Nanobody replacements against a Solirubrobacter pyridoxamine 5'-phosphate oxidase N-terminal domain-containing protein

The surface that the nanobody covered on this protein took in an acidic stretch near the N-terminus, neighbouring loops, and a helix bearing a glutamate beside hydrophobic side chains. All structures and outcomes here were computed, so they are plausible predictions that no experiment has checked.

Target: MTSLRDLADESFVSLTTFRRSGEGVPTTVWVTADPDGDGLVVMTIDGSGKVKRVRGNPRVTLRPCGRLGKVDDDAPTVEATARVGAFTDRIEQAFKDAYGAEYHVIRGVERLTSDKQRVALHLTAA

Starting nanobody: QVQLQESGGGLVQAGGSLRLSCAASGNTSSIKGLGWYRQAPGKEREFVAAISKRGYTEYADSVKGRFTISRDNAKNTVYLQMNSLKPEDTAVYYCASLLGAYWGQGTQVTVSS

Folding the sequences together gives this model.
């Protein structure tokens, strides 16, 4: 049985957020244990589709996935509730601790692709 | 900082088996996953297999069914069991972290016909 917190130890996680229609939209996300709670936190960009969808519908699902986003048929599905919050220094430190030097790779790619503000998604068990 | 050290490479006949090891040391709590890449002479480096901290595995199509990646968390070591080896598996095999921030020195695997 896979808990929400267990996914902090996965390399890649597919986060599905939902359109108003009910259509699920999967995106591959960076996750770690939430320093401010018992769940997970996702690092993302304000104004992204996943953030807009969460603001409209906080229900999300998560599955472990491969480096290109492929989800195996037998991968577990975890239900969660998402809340948008500020990307604080405490959250940034949590990502630095979890990813080590690879955090700098993530930040380098992000800086090349967006000038928008980072936000956090706080995920708690459904 | 993290150091990755491969071992277990060598010369093997086609159809044979080898087991590669990748021992991680240093700040291993900051490693979300490890994987294997390989590079044959004159070719680009290619993905072989990866395993997450929790044990989720991924394989390149060319090795699926023949190679098995596994991990021993107590030893901070990841293994690649390579069965039914073919001459085209000949390459230097590298252990690497999720996004390539850390790489091992490589271990040579040579498969003779």
């Amino acid at each position: 049985m896979t808990s929400l917190r267990d996914l902090a130890d996965e390399s890649f996680v597919s986060l599905t957020t939902f359109r108003r229609s009910g259509e699920g939209v999967p995106t591959t996300v960076w996750v770690t244990a939430d320093p401010d709670g018992d769940g997970l936190v996702v690092m993302t960009i304000d104004g992204s589709g996943k953030v807009k969808r969460v603001r409209g519908n906080p229900r999300v699902t998560l599955r472990p996935c491969g480096r290109l986003g492929k989800v195996d048929d037998d991968a577990p599905t975890v239900e969660a509730t998402a809340r948008v919050g500020a990307f604080t220094d405490r959250i940034e430190q949590a990502f630095k601790d979890a990813y080590g030097a690879e955090y700098h790779v993530i930040r380098g790619v992000e800086r090349l692709t967006s000038d928008k503000q980072r936000v956090a998604l706080h995920l708690t068990a459904a | 900082q993290v150091q990755l050290q491969e071992s277990g490479g060598g010369l093997v006949q086609a159809g044979g088996s080898l087991r590669l090891s990748c021992a991680a040391s240093g700040n291993t709590s900051s490693i979300k996953g490890l994987g294997w890449y390989r590079q044959a002479p004159g070719k680009e480096r290619e993905f072989v297999a990866a395993i997450s901290k929790r044990g989720y595995t991924e394989y390149a199509d060319s090795v699926k069914g023949r190679f098995t990646i596994s991990r021993d968390n107590a030893k901070n070591t990841v293994y690649l069991q390579m069965n039914s080896l073919k001459p085209e598996d000949t390459a230097v095999y590298y252990c690497a972290s999720l996004l390539g921030a850390y790489w091992g020195q490589g271990t040579q695997v040579t498969v003779s016909s």

Numbering runs sequentially along each chain, without an antibody scheme. Every replacement was in the binder, and each candidate was built on and compared with the reference, meaning the best design up to that point.

1. L99A and Y102S, both in CDR3, gave a large predicted loss. Binder L99 had rested against target W30, E102, V105 and I106, while binder Y102 had hydrogen-bonded to the backbone of target A101. The candidate could not be placed reliably. Both side chains shrank, so lost packing was a plausible cause, and the starting design remained the reference.

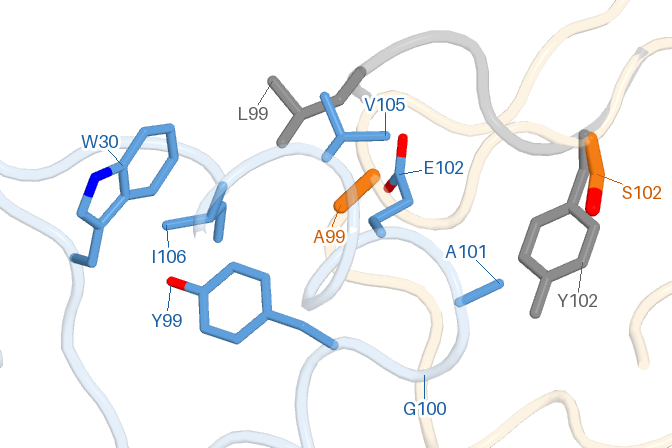
L99A and Y102S near target W30, A101, E102, V105 and I106, with old side chains gray, new ones orange and target residues blue. Dashes in these pictures mark polar contacts in a single prediction; only those that persist from model to model count as bonds in the text.

2. With S97R and L98I in CDR3, predicted binding was essentially unchanged. The arginine replaced serine's hydrogen bond to target E102 with a salt bridge and bonded to the target Y99 backbone. Isoleucine kept leucine's packing on target S11 and F12 and added Y99. However, binder G100 lost its bond to target E102 and binder A101 lost packing, perhaps cancelling the benefit. Neither replacement was kept.

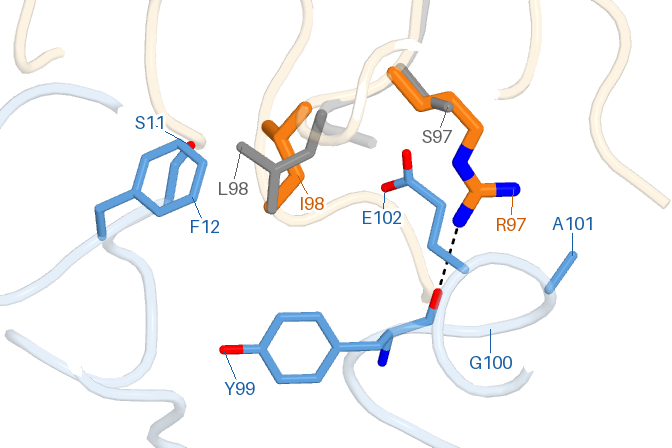
S97R and L98I with target S11, F12, Y99 and E102.

3. I51L and R54Y in CDR2 were expected to hurt badly. Binder I51 had only grazed target S11, but R54 had formed salt bridges with target D6 and E10 and a hydrogen bond with T2. No dependable pose emerged. A bulky, neutral ring may have suited this acidic patch poorly, though the change at 51 could also have disturbed the loop.

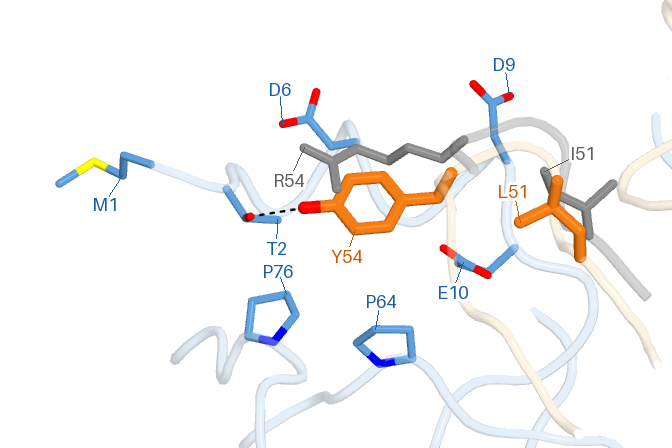
I51L and R54Y beside target T2, D6, D9 and E10.

4. Predicted binding was much weaker after T57Y and E58D in CDR2. Position 57 hardly reached the target with either side chain. The shorter acid at 58 bonded to the backbone of target L68 instead of R67. Elsewhere, binder K32 in CDR1 lost its bonds to the target A8 and V31 backbones, and binder S52 its bond to E10, suggesting a costly shift of the whole nanobody.

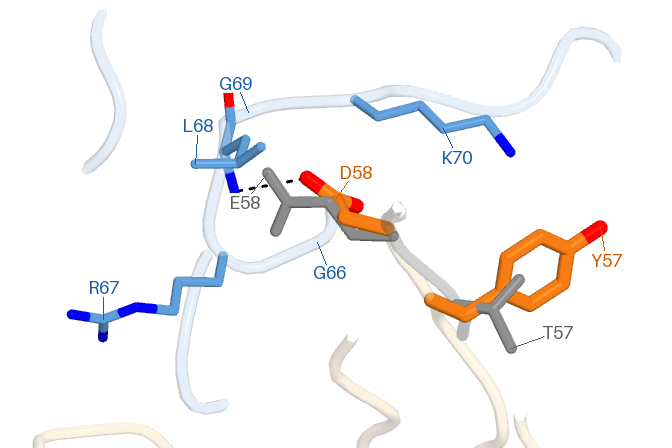
T57Y and E58D along target G66, R67, L68 and K70.

5. K53R and R54G in CDR2 produced a predicted gain. Binder R53 formed a salt bridge with target D9 that the lysine had lacked. G54 gave up the old arginine's salt bridges but kept the backbone hydrogen bond to D9, and binder K32 gained a bond to the target E10 backbone. Glycine may have let the loop settle while position 53 supplied the charge. This candidate became the reference.

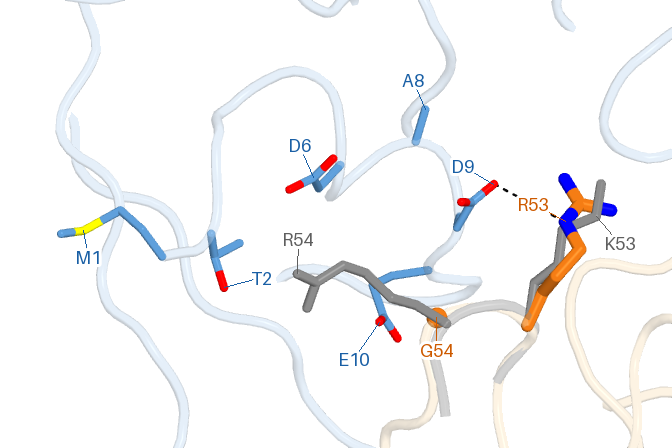
K53R and R54G with target T2, D6, D9 and E10.

6. G54V in CDR2 and L99T in CDR3 brought a steep predicted loss, with no trustworthy pose. Branched valine may have strained the backbone where glycine bonded to target D9. Threonine, smaller and more polar than leucine, probably offered less to target F12, W30, V105 and I106. Either could have been responsible.

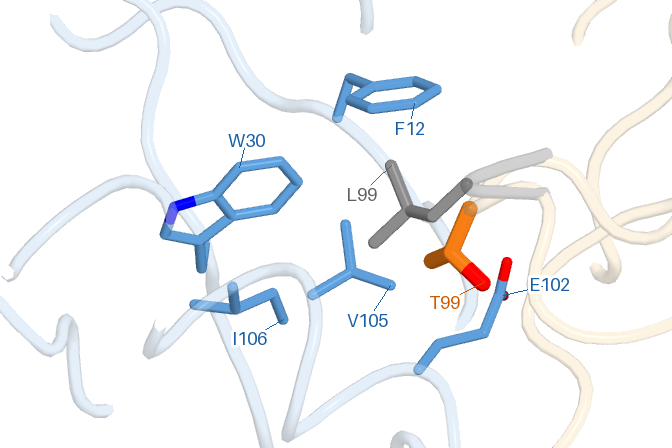
L99T near target F12, W30, V105 and I106.

7. G55K in CDR2 and Y102V in CDR3 were expected to help. Binder position 55 went from brushing target E10 to bonding with it through the backbone, while V102 gave up tyrosine's bond and packing at target A101. Binder L98 regained a backbone bond to target E102, although Y56 lost its bonds to target K70 and D72. A better seat on E10 may have outweighed the losses, and both replacements were carried forward.

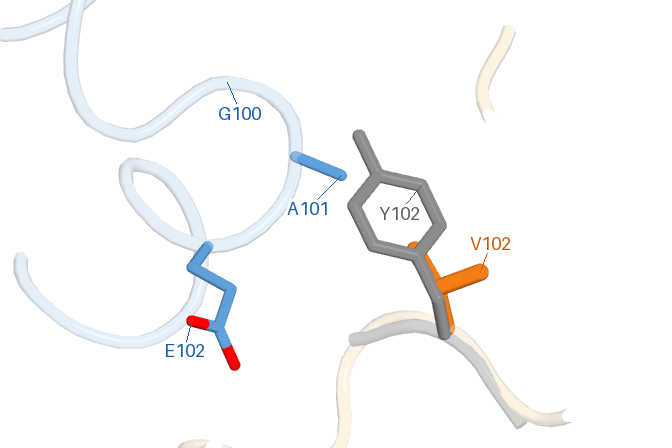
Y102V next to target G100, A101 and E102.

8. Predicted binding was stronger with S52E in CDR2 and L98R in CDR3. Binder S52 had bonded to target E10, whereas E52 bonded to both the side chain and backbone of S11, apparently enough to offset the like charge of nearby E10. R98 kept leucine's packing on target F12 and backbone bond to E102, so its contacts revealed no advantage of their own. The pair entered the reference.

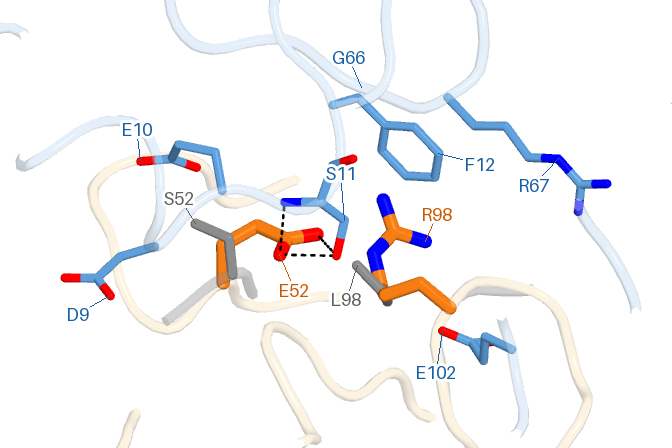
S52E and L98R with target E10, S11, F12 and E102.

9. K32L in CDR1 and R98L in CDR3 were expected to hurt severely, and the candidate found no reliable placement. Binder K32 had bonded to the backbones of target A8, E10 and V31 and to the Y99 side chain, which leucine's hydrocarbon could not do. Since earlier references had carried leucine at 98, the missing lysine was the likelier cause.

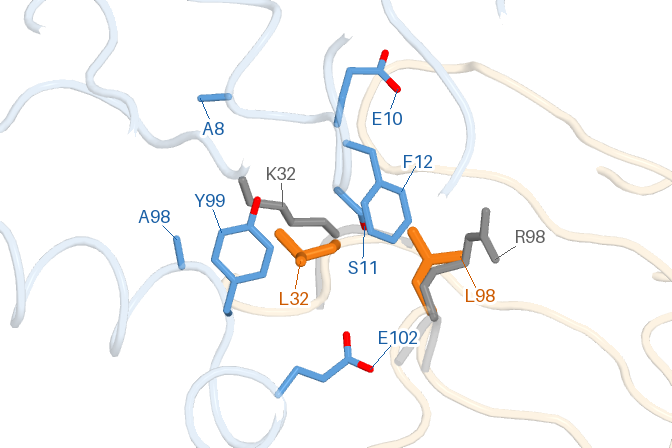
K32L and R98L near target A8, E10, F12 and Y99.

10. A large predicted loss followed G33D in CDR1 and L99F in CDR3. Binder G33 had lain at the edge of target S11, so aspartate may have introduced bulk and negative charge near the acidic stretch. Phenylalanine may have been too large for leucine's place among target F12, W30, V105 and I106. Without a credible pose, both explanations stayed tentative.

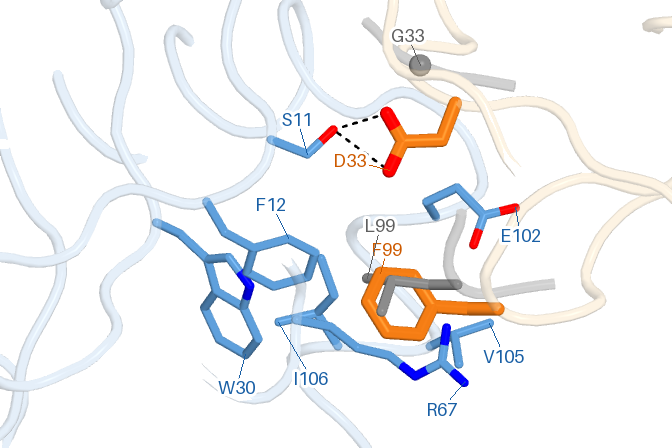
G33D and L99F with target S11, F12, W30, V105 and I106.

11. Y56R in CDR2 and R98G in CDR3 left predicted binding far weaker. Like the tyrosine, R56 packed on target P64 and C65, and it added a salt bridge to D72. However, the backbone bonds from binder positions 55 and 56 to target E10 disappeared. G98 kept its bond to target E102 but lost the F12 packing. The new charge pair apparently could not compensate.

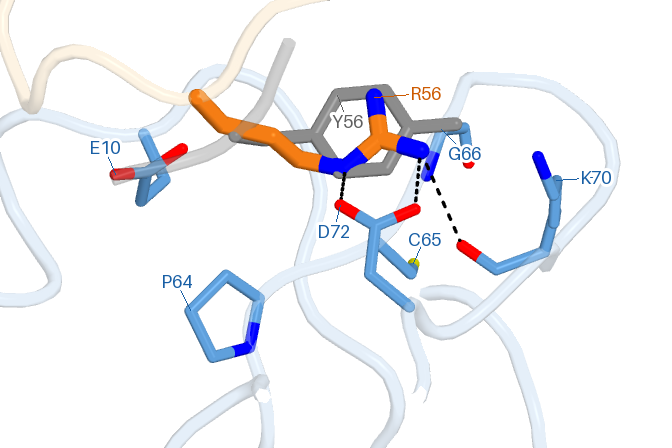
Y56R beside target E10, P64, C65 and D72.

12. G54N and T57Y in CDR2 gave a heavy predicted loss. Asparagine bonded to target E10 but lost glycine's backbone bond to D9, while position 57 still only skimmed D72. Binder K55 and Y56 lost their backbone bonds to E10, and Y56 moved off target C65 toward T2 and P76. The loop seemed to have been pushed out of position.

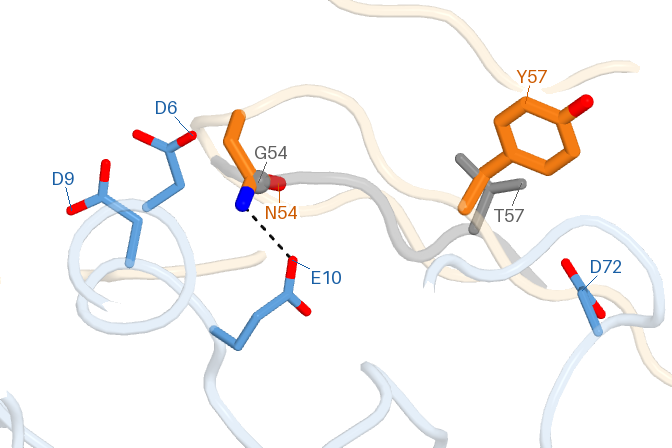
G54N and T57Y with target D9, E10 and D72.

13. E52Y in CDR2 and R98S in CDR3 were expected to hurt considerably. Tyrosine packed on target S11 and F12 but lacked glutamate's hydrogen bonds. Serine traded arginine's F12 packing for bonds to target S11 and E102. Binder G54, K55 and Y56 lost their backbone bonds to target D9 and E10, so the ring may have displaced CDR2 even as it removed the charge repulsion.

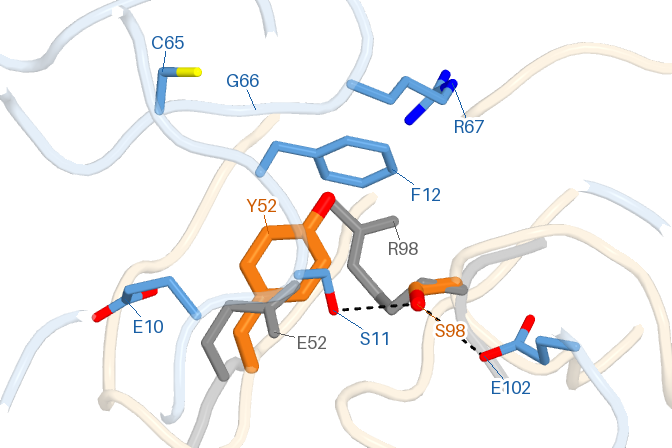
E52Y and R98S among target E10, S11, F12 and E102.

14. Predicted binding was far weaker with R53S in CDR2 and R98G in CDR3, and the pose was uncertain. Serine could not reproduce the salt bridge from binder R53 to target D9, and glycine had no side chain to lay against target F12. Removing both arginines also reduced the positive charge facing an acidic surface.

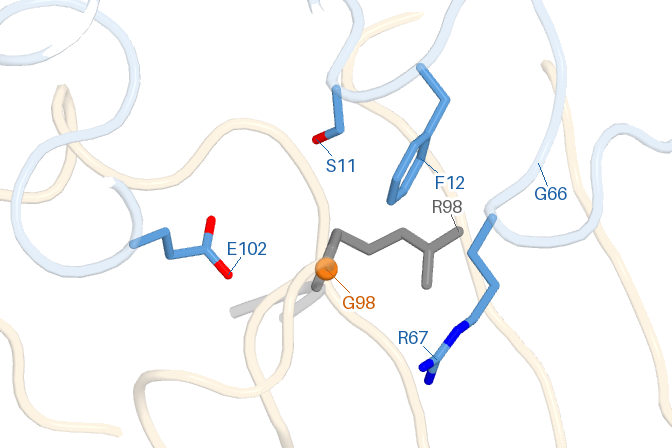
R98G near target S11, F12 and E102.

15. R53S in CDR2 and L99N in CDR3 led to a large predicted loss, again without a dependable pose. Besides giving up the salt bridge to target D9, this candidate put a polar amide where leucine had met target F12, V105 and I106. Burying an amide without hydrogen-bond partners is generally costly, though its share here was unknown.

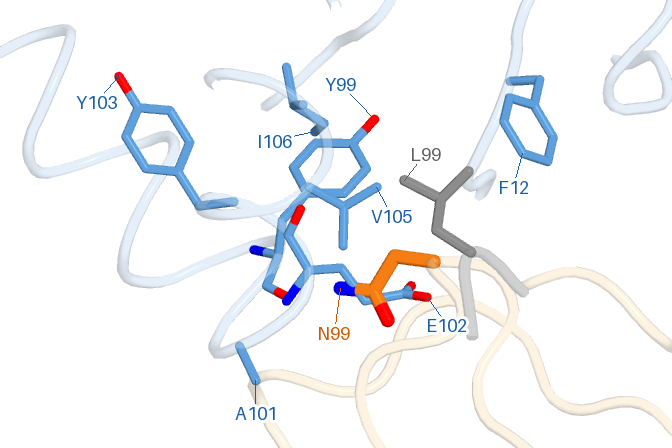
L99N with target F12, E102, V105 and I106.

16. R98L and L99I in CDR3 were expected to hurt greatly. Binder I99 kept most of leucine's packing and the backbone bond to target E102, but no longer packed on R67. L98 lost arginine's F12 packing and E102 bond, although leucine had made both in an earlier reference. Isoleucine's branching may have shifted its neighbour, but these modest changes did not fully explain so large a loss.

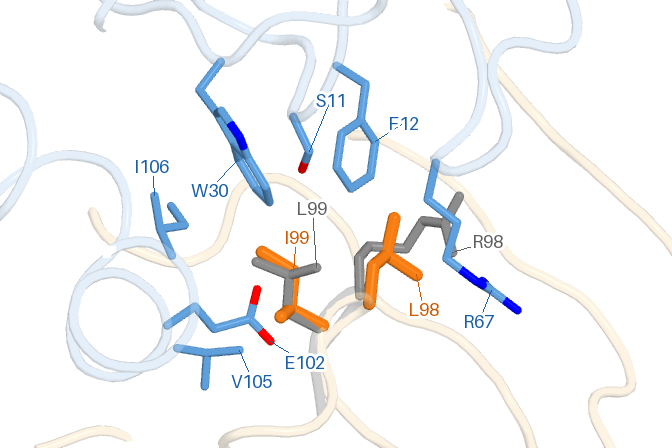
R98L and L99I with target F12, W30, R67 and E102.

17. Y56W in CDR2 and L99N in CDR3 made predicted binding much weaker, and no convincing pose was found. Tryptophan might have crowded target P64, C65 and G66, where the tyrosine had lain. Asparagine again removed leucine's hydrophobic side chain, which could have been enough by itself.

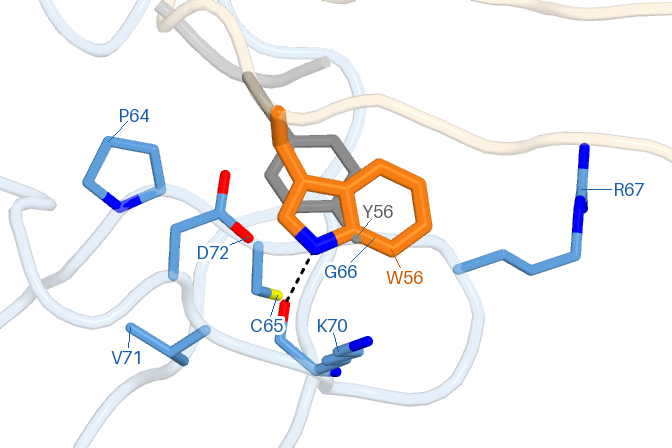
Y56W beside target P64, C65 and G66.

18. K32R in CDR1 and G54N in CDR2 resulted in a large predicted loss. Arginine kept lysine's bonds to the target backbone and added one to A98, but lost the bond to Y99. N54 bonded to target D6 and E10 instead of D9. As in candidate 12, binder K55 and Y56 lost their backbone bonds to E10, which pointed toward the shared asparagine without proving it responsible.

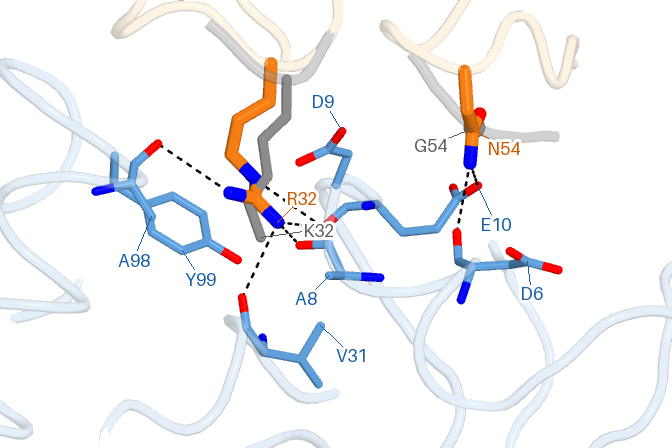
K32R and G54N with target D6, A8, D9, E10 and Y99.

Candidate 8 was the best overall, carrying S52E, K53R, R54G, G55K, L98R and Y102V. Its predicted binding was far stronger than that of the starting design, and its modelled interface was confident.

Final nanobody: QVQLQESGGGLVQAGGSLRLSCAASGNTSSIKGLGWYRQAPGKEREFVAAIERGKYTEYADSVKGRFTISRDNAKNTVYLQMNSLKPEDTAVYYCASRLGAVWGQGTQVTVSS

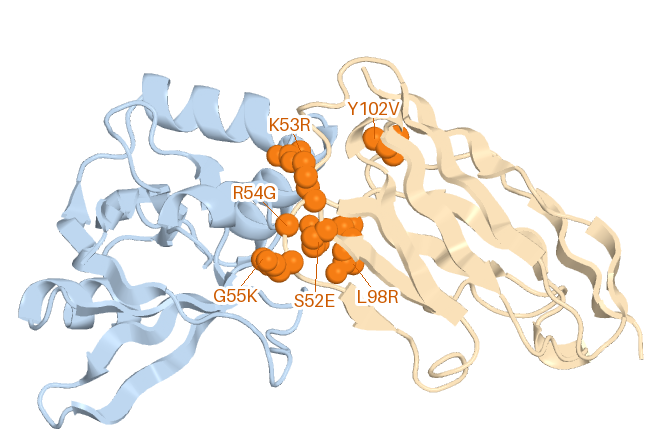
The whole final complex, with the target pale blue, the binder pale orange and side chains that differ from the start as orange spheres.

Because replacements always came in pairs, the preferences at single positions were inferences. At the target's N-terminal stretch, the predictions favored lysine at binder position 32 to reach the backbone, glutamate at 52 to bond with S11, and arginine at 53 to pair with D9. They also favored glycine at 54, with K55 and Y56 holding target E10 through their backbones and the tyrosine ring lying on P64, C65 and G66.

In CDR3, the predictions favored a side chain at 98 that packed on target F12, arginine in the best design, and leucine at 99 against F12, W30, V105 and I106. The backbone of binder residues 98 to 100 held target E102, while binder position 102 needed no aromatic ring.

The predictions disfavored candidates with any other residue tried at 99, a very small residue at 53 or 98, or tyrosine at 52, 54 or 57. Valine or asparagine at 54 and aspartate at 33 also appeared only in candidates with large predicted losses. Above all, new salt bridges or hydrogen bonds were not expected to pay off in candidates that loosened the CDR2 backbone's hold on target E10.